Interface mutations in a minibinder designed against a STAS domain protein

Target, a STAS domain protein from Planctomycetota: MVTTTTQGAVAVLAVDAPLNAESSDALRSAVEALPRIGRPQLVIDLSGVPLIDSAGCEALLDVRDSVCDIGGACCLAGVAPLCRDILWAAGLDEGFDVFQGTKEAVASYAR

Starting minibinder, 90 residues: MSEEELEEAISKNAEKLIKKFGDKLDPKTIRLLKQIKKLVKKGDIDSAAKKKVFKLFNAFANLDLTEEDIKLIEAYIKAFKELREKIKKR

A model of the two together, with the target as the first chain:
Amino acid sequence: MVTTTTQGAVAVLAVDAPLNAESSDALRSAVEALPRIGRPQLVIDLSGVPLIDSAGCEALLDVRDSVCDIGGACCLAGVAPLCRDILWAAGLDEGFDVFQGTKEAVASYAR
Amino acid sequence: MSEEELEEAISKNAEKLIKKFGDKLDPKTIRLLKQIKKLVKKGDIDSAAKKKVFKLFNAFANLDLTEEDIKLIEAYIKAFKELREKIKKR
Repeated sequence: MVTTTTQGAVAVLAVDAPLNAESSDALRSAVEALPRIGRPQLVIDLSGVPLIDSAGCEALLDVRDSVCDIGGACCLAGVAPLCRDILWAAGLDEGFDVFQGTKEAVASYAR
Repeated sequence: MSEEELEEAISKNAEKLIKKFGDKLDPKTIRLLKQIKKLVKKGDIDSAAKKKVFKLFNAFANLDLTEEDIKLIEAYIKAFKELREKIKKR
């Protein structure tokens, strides 16, 4: 399941399931449904995600790239230890700014 | 932990995964676990070995995992990551 909230100008997309093909489709749909106001500032909250597979990693890249292509930014929040190591194994550990939680991630955009 | 201790931890955790999930793991996943064991034993912990570890999670993401299962998987990948860090420091 993917839940969308907004904190100021920042969209927070929370995933509460393994990040696999099904939840990845939900994540992409949530990004597509975001209001088109300015350059998107996105937080993907992974605190509810116990595991990420190759489809999930591809989705994270697709979302990041699509947001960055239009001048926005994307970061991750709440990545559990296993998921951090999975991202490392996938070669994605340096491809995202990662924050302890959504509060820190949202604050990063206040510059 | 020493490289030998980390190698043993990787092997022990892989055996536990095979015992616990047995028939739920397809033969391709069992072959991946065995291939990783061989690479670890040879000290060939390169990007290709990392990629094989990553492929294991495709199989695990489709299973009903308990918190205990997640901890076992985490112990496996953590030991692998620590071993690779030690080899890179040689």

The site on the target combines loop residues, including Leu51 and Asp53, with helical residues Ser54, Cys57, Leu82, Asp85, Ile86, Trp88, Ala89 and Ala90. The binder meets this largely nonpolar surface with its third and fourth helices. Structures and outcomes alike come from computational prediction, with nothing measured in the laboratory. Each candidate is made from and compared with the current lead, initially the starting design. Mutations always refer to the binder.

The first candidate is p.Ala61His, in helix 3, where the alanine rests against target Asp53. Predicted affinity falls sharply. The complex cannot be modelled reliably, so the histidine's contacts are unknown, but a bulky, polar ring may fit poorly against this target loop.

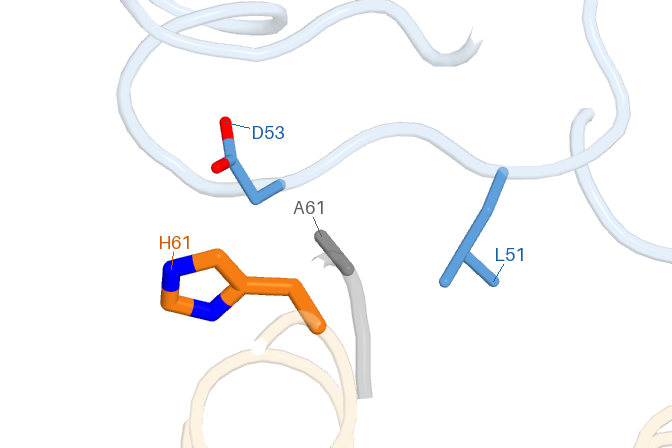
Close-up of p.Ala61His, with the old side chain in gray, the new one in orange and target Leu51 and Asp53 in blue. Throughout, dashed lines are the polar contacts of just the one model drawn; the text goes by what most predictions agree on, which may be fewer bonds.

The candidate p.Lys50Ala + p.Lys81Gln replaces two lysines that lie against target Trp88. Lys50, in helix 3, also hydrogen-bonds to that residue's backbone and touches target Ala89, while Lys81, in helix 4, forms a salt bridge with target Asp85. The pair is predicted to be strongly deleterious, and no dependable binding geometry emerges. Loss of the hydrogen bond, the salt bridge or both could be responsible.

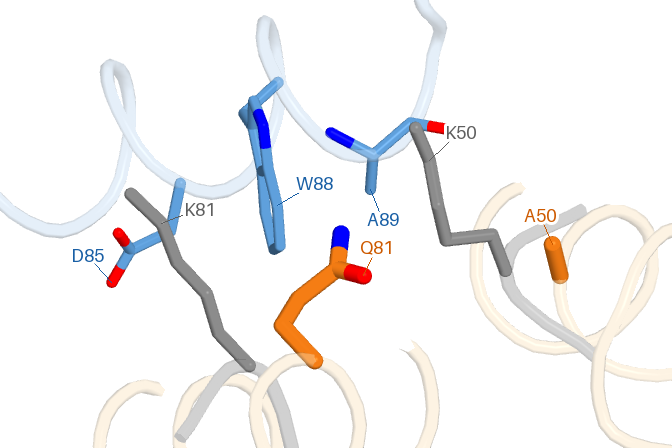
Mutations p.Lys50Ala + p.Lys81Gln beside target Asp85, Trp88 and Ala89.

In p.Lys50Met + p.Phe80Val, the lysine bonded to the backbone of target Trp88 changes along with a helix 4 phenylalanine that leans on the same tryptophan. Predicted affinity falls. Met50 still touches target Trp88 and Ala89 but cannot donate the hydrogen bond, and Val80 makes no consistent contact. Binder Ile70 gains target Pro50, while binder Phe54 and Phe57 lose target Ala89 and Leu82, respectively. A looser hold on Trp88, through either mutation, is a plausible cause.

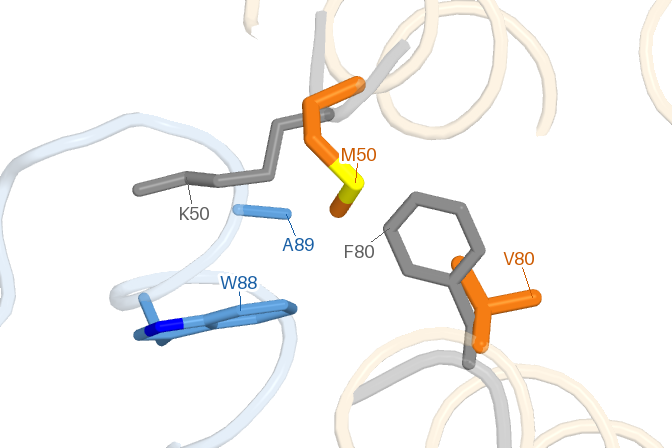
Mutations p.Lys50Met + p.Phe80Val with target Trp88 and Ala89.

Two helix 4 residues change in p.Glu74Leu + p.Lys81Asp: Glu74 touches target Leu82, and Lys81 pairs with target Asp85 beside Trp88. There is a large fall in predicted affinity, and the binder's placement becomes uncertain. Asp81 would replace a salt bridge with repulsion between like charges, which may explain the result, although Leu74 could also contribute.

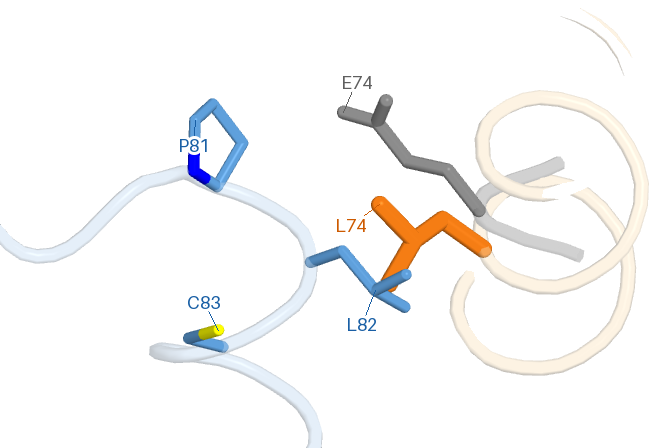
Mutation p.Glu74Leu, superimposed on the earlier design's pose, with target Pro81, Leu82 and Cys83.

The candidate p.Phe54Ala + p.Lys78Leu removes a helix 3 ring that spans target Ser54, Cys57, Ile86, Ala89 and Ala90, and replaces a helix 4 lysine that only grazes target Asp85. It is predicted to be neutral, and the current lead is retained. Ala54 reaches only target Ala89 and Ala90, and Leu78 stays peripheral. Binder Phe60 now meets target Leu51, and binder Lys81 lies near the like charge of target Arg84. Despite its broad contacts, the ring at binder position 54 appears dispensable, at least alongside Leu78.

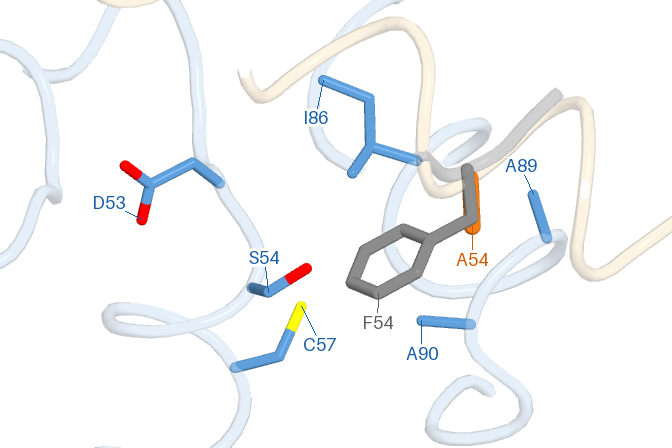
Mutation p.Phe54Ala among target Asp53, Ser54, Cys57, Ile86, Ala89 and Ala90.

With p.Phe54Leu + p.Ile73Trp, the same phenylalanine changes together with a helix 4 isoleucine that sits against target Leu82. Predicted affinity falls steeply, leaving no well-defined complex. Since a smaller nonpolar residue can be tolerated at binder position 54, crowding by Trp73 is a reasonable suspect, but its effect is not isolated.

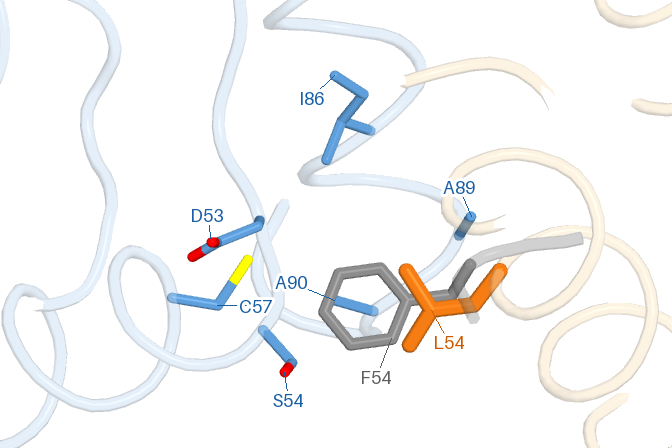
Mutation p.Phe54Leu facing target Ser54, Cys57, Ile86, Ala89 and Ala90.

Next, p.Lys50Met + p.Phe60Trp alters the lysine at target Trp88 and Ala89 and a helix 3 phenylalanine in marginal contact with target Leu51. The combination is predicted to be highly deleterious. No contacts can be assigned with confidence. The methionine forfeits a hydrogen bond, and the larger indole may disturb the packing of helix 3.

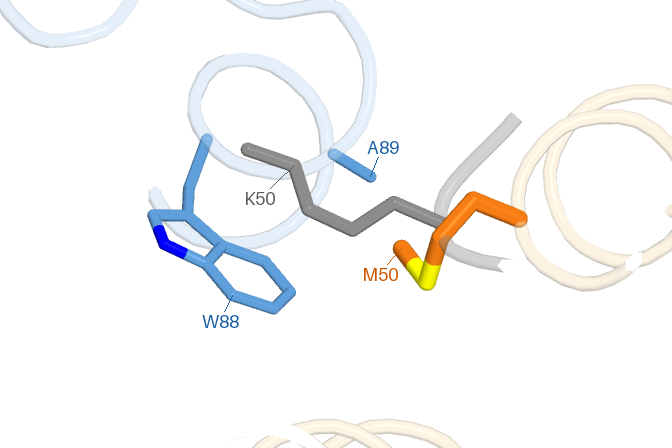
Mutation p.Lys50Met next to target Trp88 and Ala89.

The single mutation p.Ala61Asn replaces the methyl group facing target Asp53 with an amide-bearing side chain. Predicted affinity falls by a wide margin, and the bound arrangement is unresolved. Taken with the histidine result, this suggests that polar groups are poorly accommodated here, perhaps because they shed water without finding a hydrogen-bond partner.

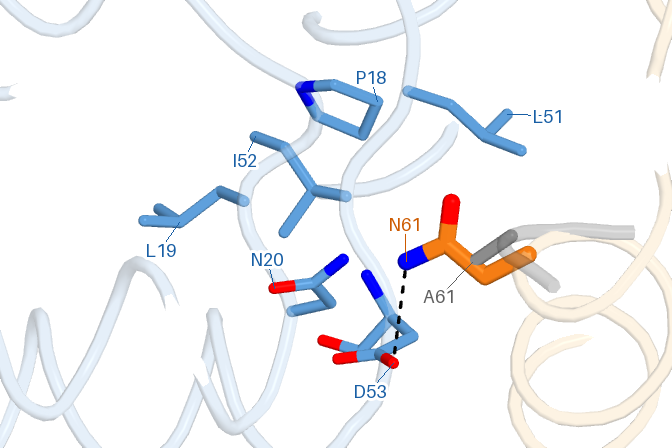
Mutation p.Ala61Asn with target Pro18, Leu19, Asn20, Leu51, Ile52 and Asp53.

In helix 4, p.Ile77Val + p.Arg84Ile changes residues that touch target Asp85 and Trp88, respectively. Predicted affinity is essentially unchanged, and neither mutation is carried forward. Val77 contacts target Leu82 as well as Asp85, and Ile84 remains against target Trp88. Nonpolar contact may therefore be enough at binder position 84, without a positive charge.

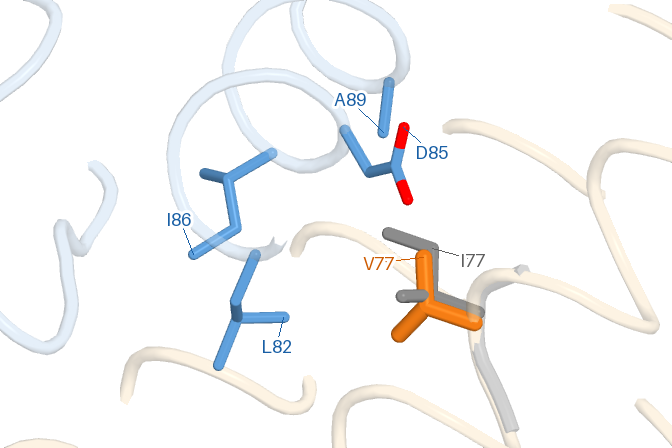
Mutation p.Ile77Val near target Leu82, Asp85, Ile86 and Ala89.

The candidate p.Glu74Asp + p.Lys81Arg keeps both charges while shortening the residue on target Leu82 and enlarging the one on target Asp85 and Trp88. It is predicted to be deleterious. Arg81 preserves the salt bridge and the tryptophan contact. Asp74 still touches target Leu82, but its carboxylate now lies close to target Asp85. That repulsion is a likely cost, though the arginine's different shape may also matter.

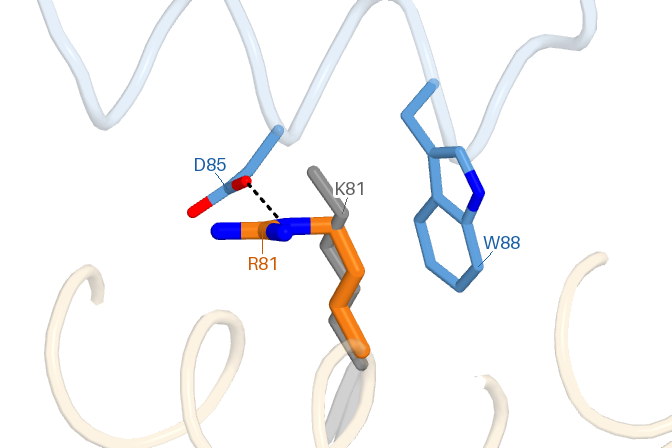
Mutation p.Lys81Arg with target Asp85 and Trp88.

In p.Lys50Arg + p.Phe54Tyr, the residues replaced are the lysine on target Trp88 and Ala89 and the ring covering the patch around target Ile86. Predicted affinity falls. Arg50 keeps the backbone hydrogen bond and adds a salt bridge with target Asp93, but loses target Ala89, and Tyr54 no longer touches Ile86. The new charge pair apparently fails to offset poorer nonpolar packing or the cost of accommodating a hydroxyl group.

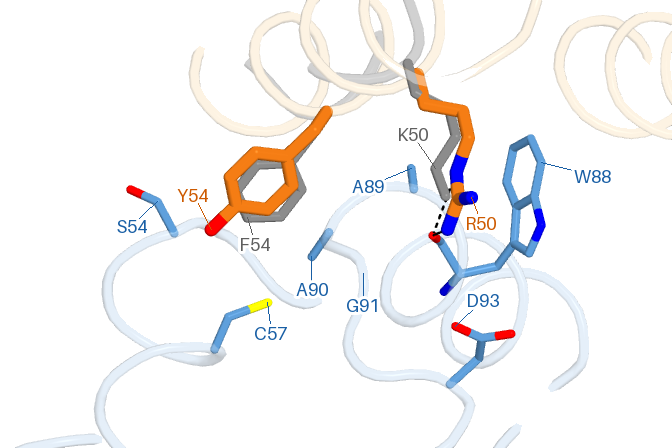
Mutations p.Lys50Arg + p.Phe54Tyr with target Ser54, Cys57, Trp88, Ala89, Ala90 and Asp93.

The candidate p.Phe54Trp + p.Asn58Phe enlarges that same ring and replaces the asparagine one turn along helix 3, which hydrogen-bonds to the backbone and side chain of target Ser54. The predicted effect is severely deleterious, with no trustworthy model of the complex. Phenylalanine cannot form those bonds, and two large neighbouring rings may also crowd the surface.

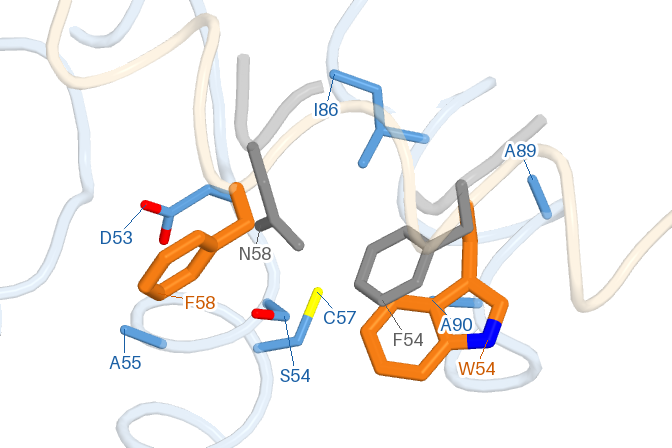
Mutations p.Phe54Trp + p.Asn58Phe opposite target Asp53, Ser54, Ala55, Cys57, Ile86, Ala89 and Ala90.

On its own, p.Phe60Ile changes a residue that just brushes target Leu51. Predicted affinity falls sharply, and the binder has no settled position on the target. So faint a contact does not explain the result. Phe60 may instead support the binder's own helix packing in a way that depends on its shape.

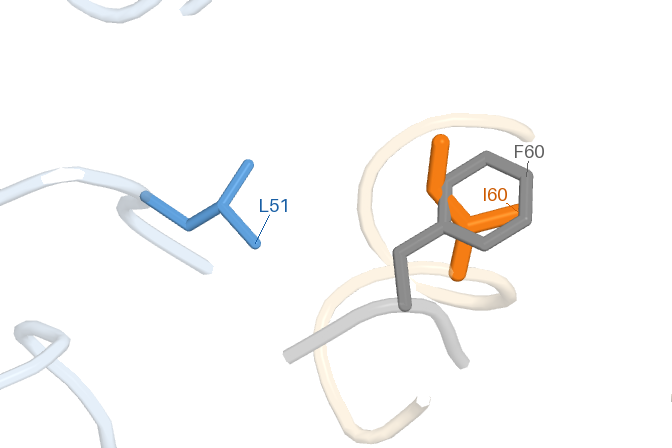
Mutation p.Phe60Ile beside target Leu51.

The mutation p.Phe54Asn substitutes a small amide for the ring lying across target Ser54, Cys57, Ile86, Ala89 and Ala90. It is predicted to be strongly deleterious, and the new contacts cannot be determined. Because the candidate carrying alanine here is neutral, the likelier problem is a polar group on a mostly nonpolar patch, rather than lost volume.

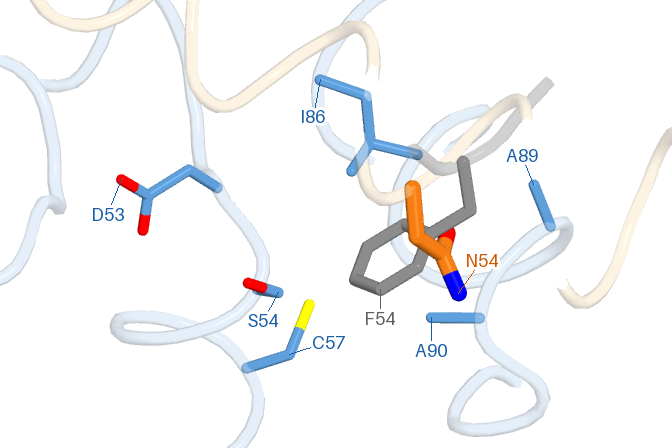
Mutation p.Phe54Asn with target Asp53, Ser54, Cys57, Ile86, Ala89 and Ala90.

In p.Ala61Val, the alanine against target Asp53 gives way to a branched side chain. Predicted affinity rises sharply, and this candidate becomes the current lead. Val61 touches target Asn20 and Leu51 as well as Asp53. Elsewhere, binder Leu65 gains target Leu51, and binder Ile70 gains target Leu51 and Leu82. A compact nonpolar group seems to fill the space between two target loops without the desolvation cost of histidine or asparagine.

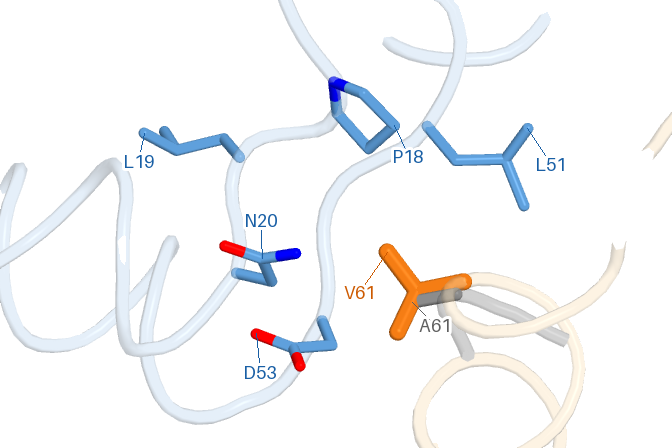
Mutation p.Ala61Val among target Pro18, Leu19, Asn20, Leu51 and Asp53.

Built on the Val61 design, p.Ile70Leu + p.Arg84Phe changes two helix 4 residues, the first touching target Leu51 and Leu82 and the second target Trp88. The pair is predicted to be beneficial, and both mutations join the current lead. Leu70 keeps only the Leu51 contact, which binder Leu65 loses. Phe84 lies against target Trp88, and binder Glu85 gains a hydrogen bond to that tryptophan. Aromatic packing and the added bond could account for the gain, but neither mutation can be credited alone.

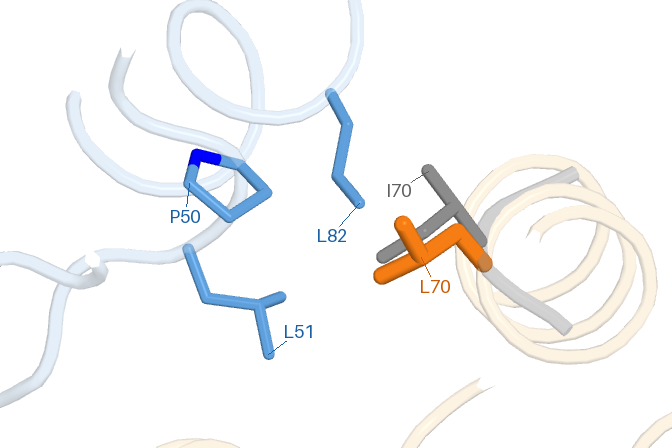
Mutation p.Ile70Leu with target Pro50, Leu51 and Leu82.

The candidate p.Val61Gly removes the side chain that contacts target Asn20, Leu51 and Asp53. Predicted affinity falls, so valine is retained. Gly61 scarcely reaches those residues, binder Phe54 loses a contact with target Asp53, and binder Leu70 loses target Leu51. Binder Lys81 also comes near the positive charge of target Arg84. These shifts suggest that nonpolar bulk at position 61 helps seat the neighbouring parts of the interface.

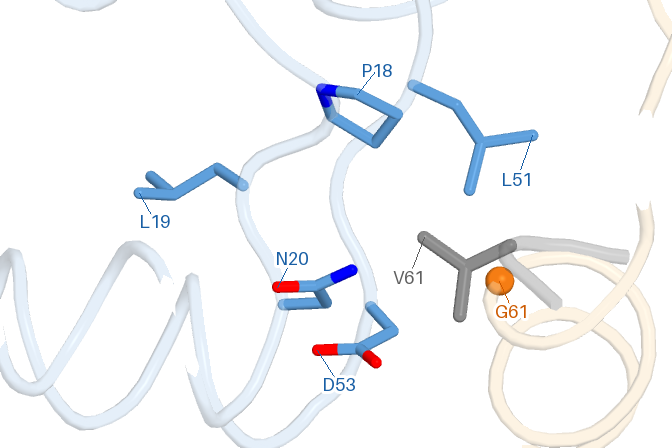
Mutation p.Val61Gly near target Pro18, Leu19, Asn20, Leu51 and Asp53.

The best design overall is p.Ala61Val + p.Ile70Leu + p.Arg84Phe, with a confidently modelled interface and a predicted affinity far above that of the starting design.

Final sequence: MSEEELEEAISKNAEKLIKKFGDKLDPKTIRLLKQIKKLVKKGDIDSAAKKKVFKLFNAFVNLDLTEEDLKLIEAYIKAFKELFEKIKKR

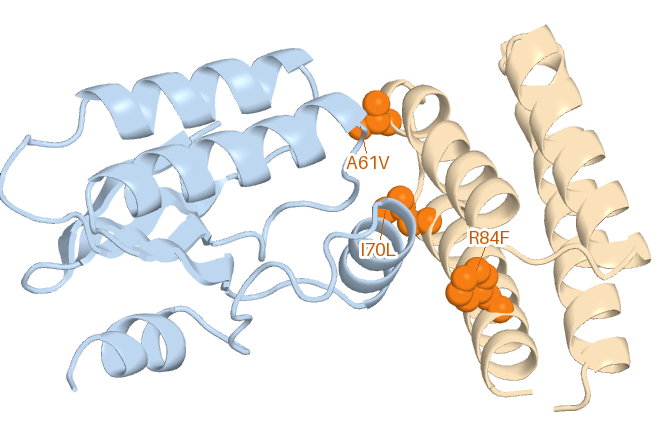
The whole final complex, with the target in pale blue, the binder in pale orange and the side chains of Val61, Leu70 and Phe84 as orange spheres.

Against this target, the predictions favor close nonpolar packing held in place by a few polar interactions. The clearest preference is for a compact hydrophobic residue, valine among those tried, at binder position 61 between target Asn20, Leu51 and Asp53. Also on helix 3, binder Phe57 covers target Leu51, Leu82 and Ile86, and binder Asn58 hydrogen-bonds to target Ser54. Binder position 54 appears to need nonpolar character more than size, and position 60 is best left as phenylalanine. On helix 4, binder Leu70 meets target Leu51, binder Ile73 and Glu74 meet target Leu82, and binder Ile77 rests on target Asp85.

Around target Trp88, the favored arrangement has binder Phe80 and Phe84 supplying aromatic contacts, binder Lys50 and Glu85 supplying hydrogen bonds, and binder Lys81 bridging to target Asp85. Support for these assignments comes from modelled contacts and paired mutations, so it is less direct. The predictions disfavor polar residues at binder positions 54 and 61, and glycine in place of Val61. More tentatively, they disfavor tryptophan at 54, 60 or 73, an acidic group close to target Asp85, and loss of the polar interactions made by binder Lys50, Asn58 and Lys81.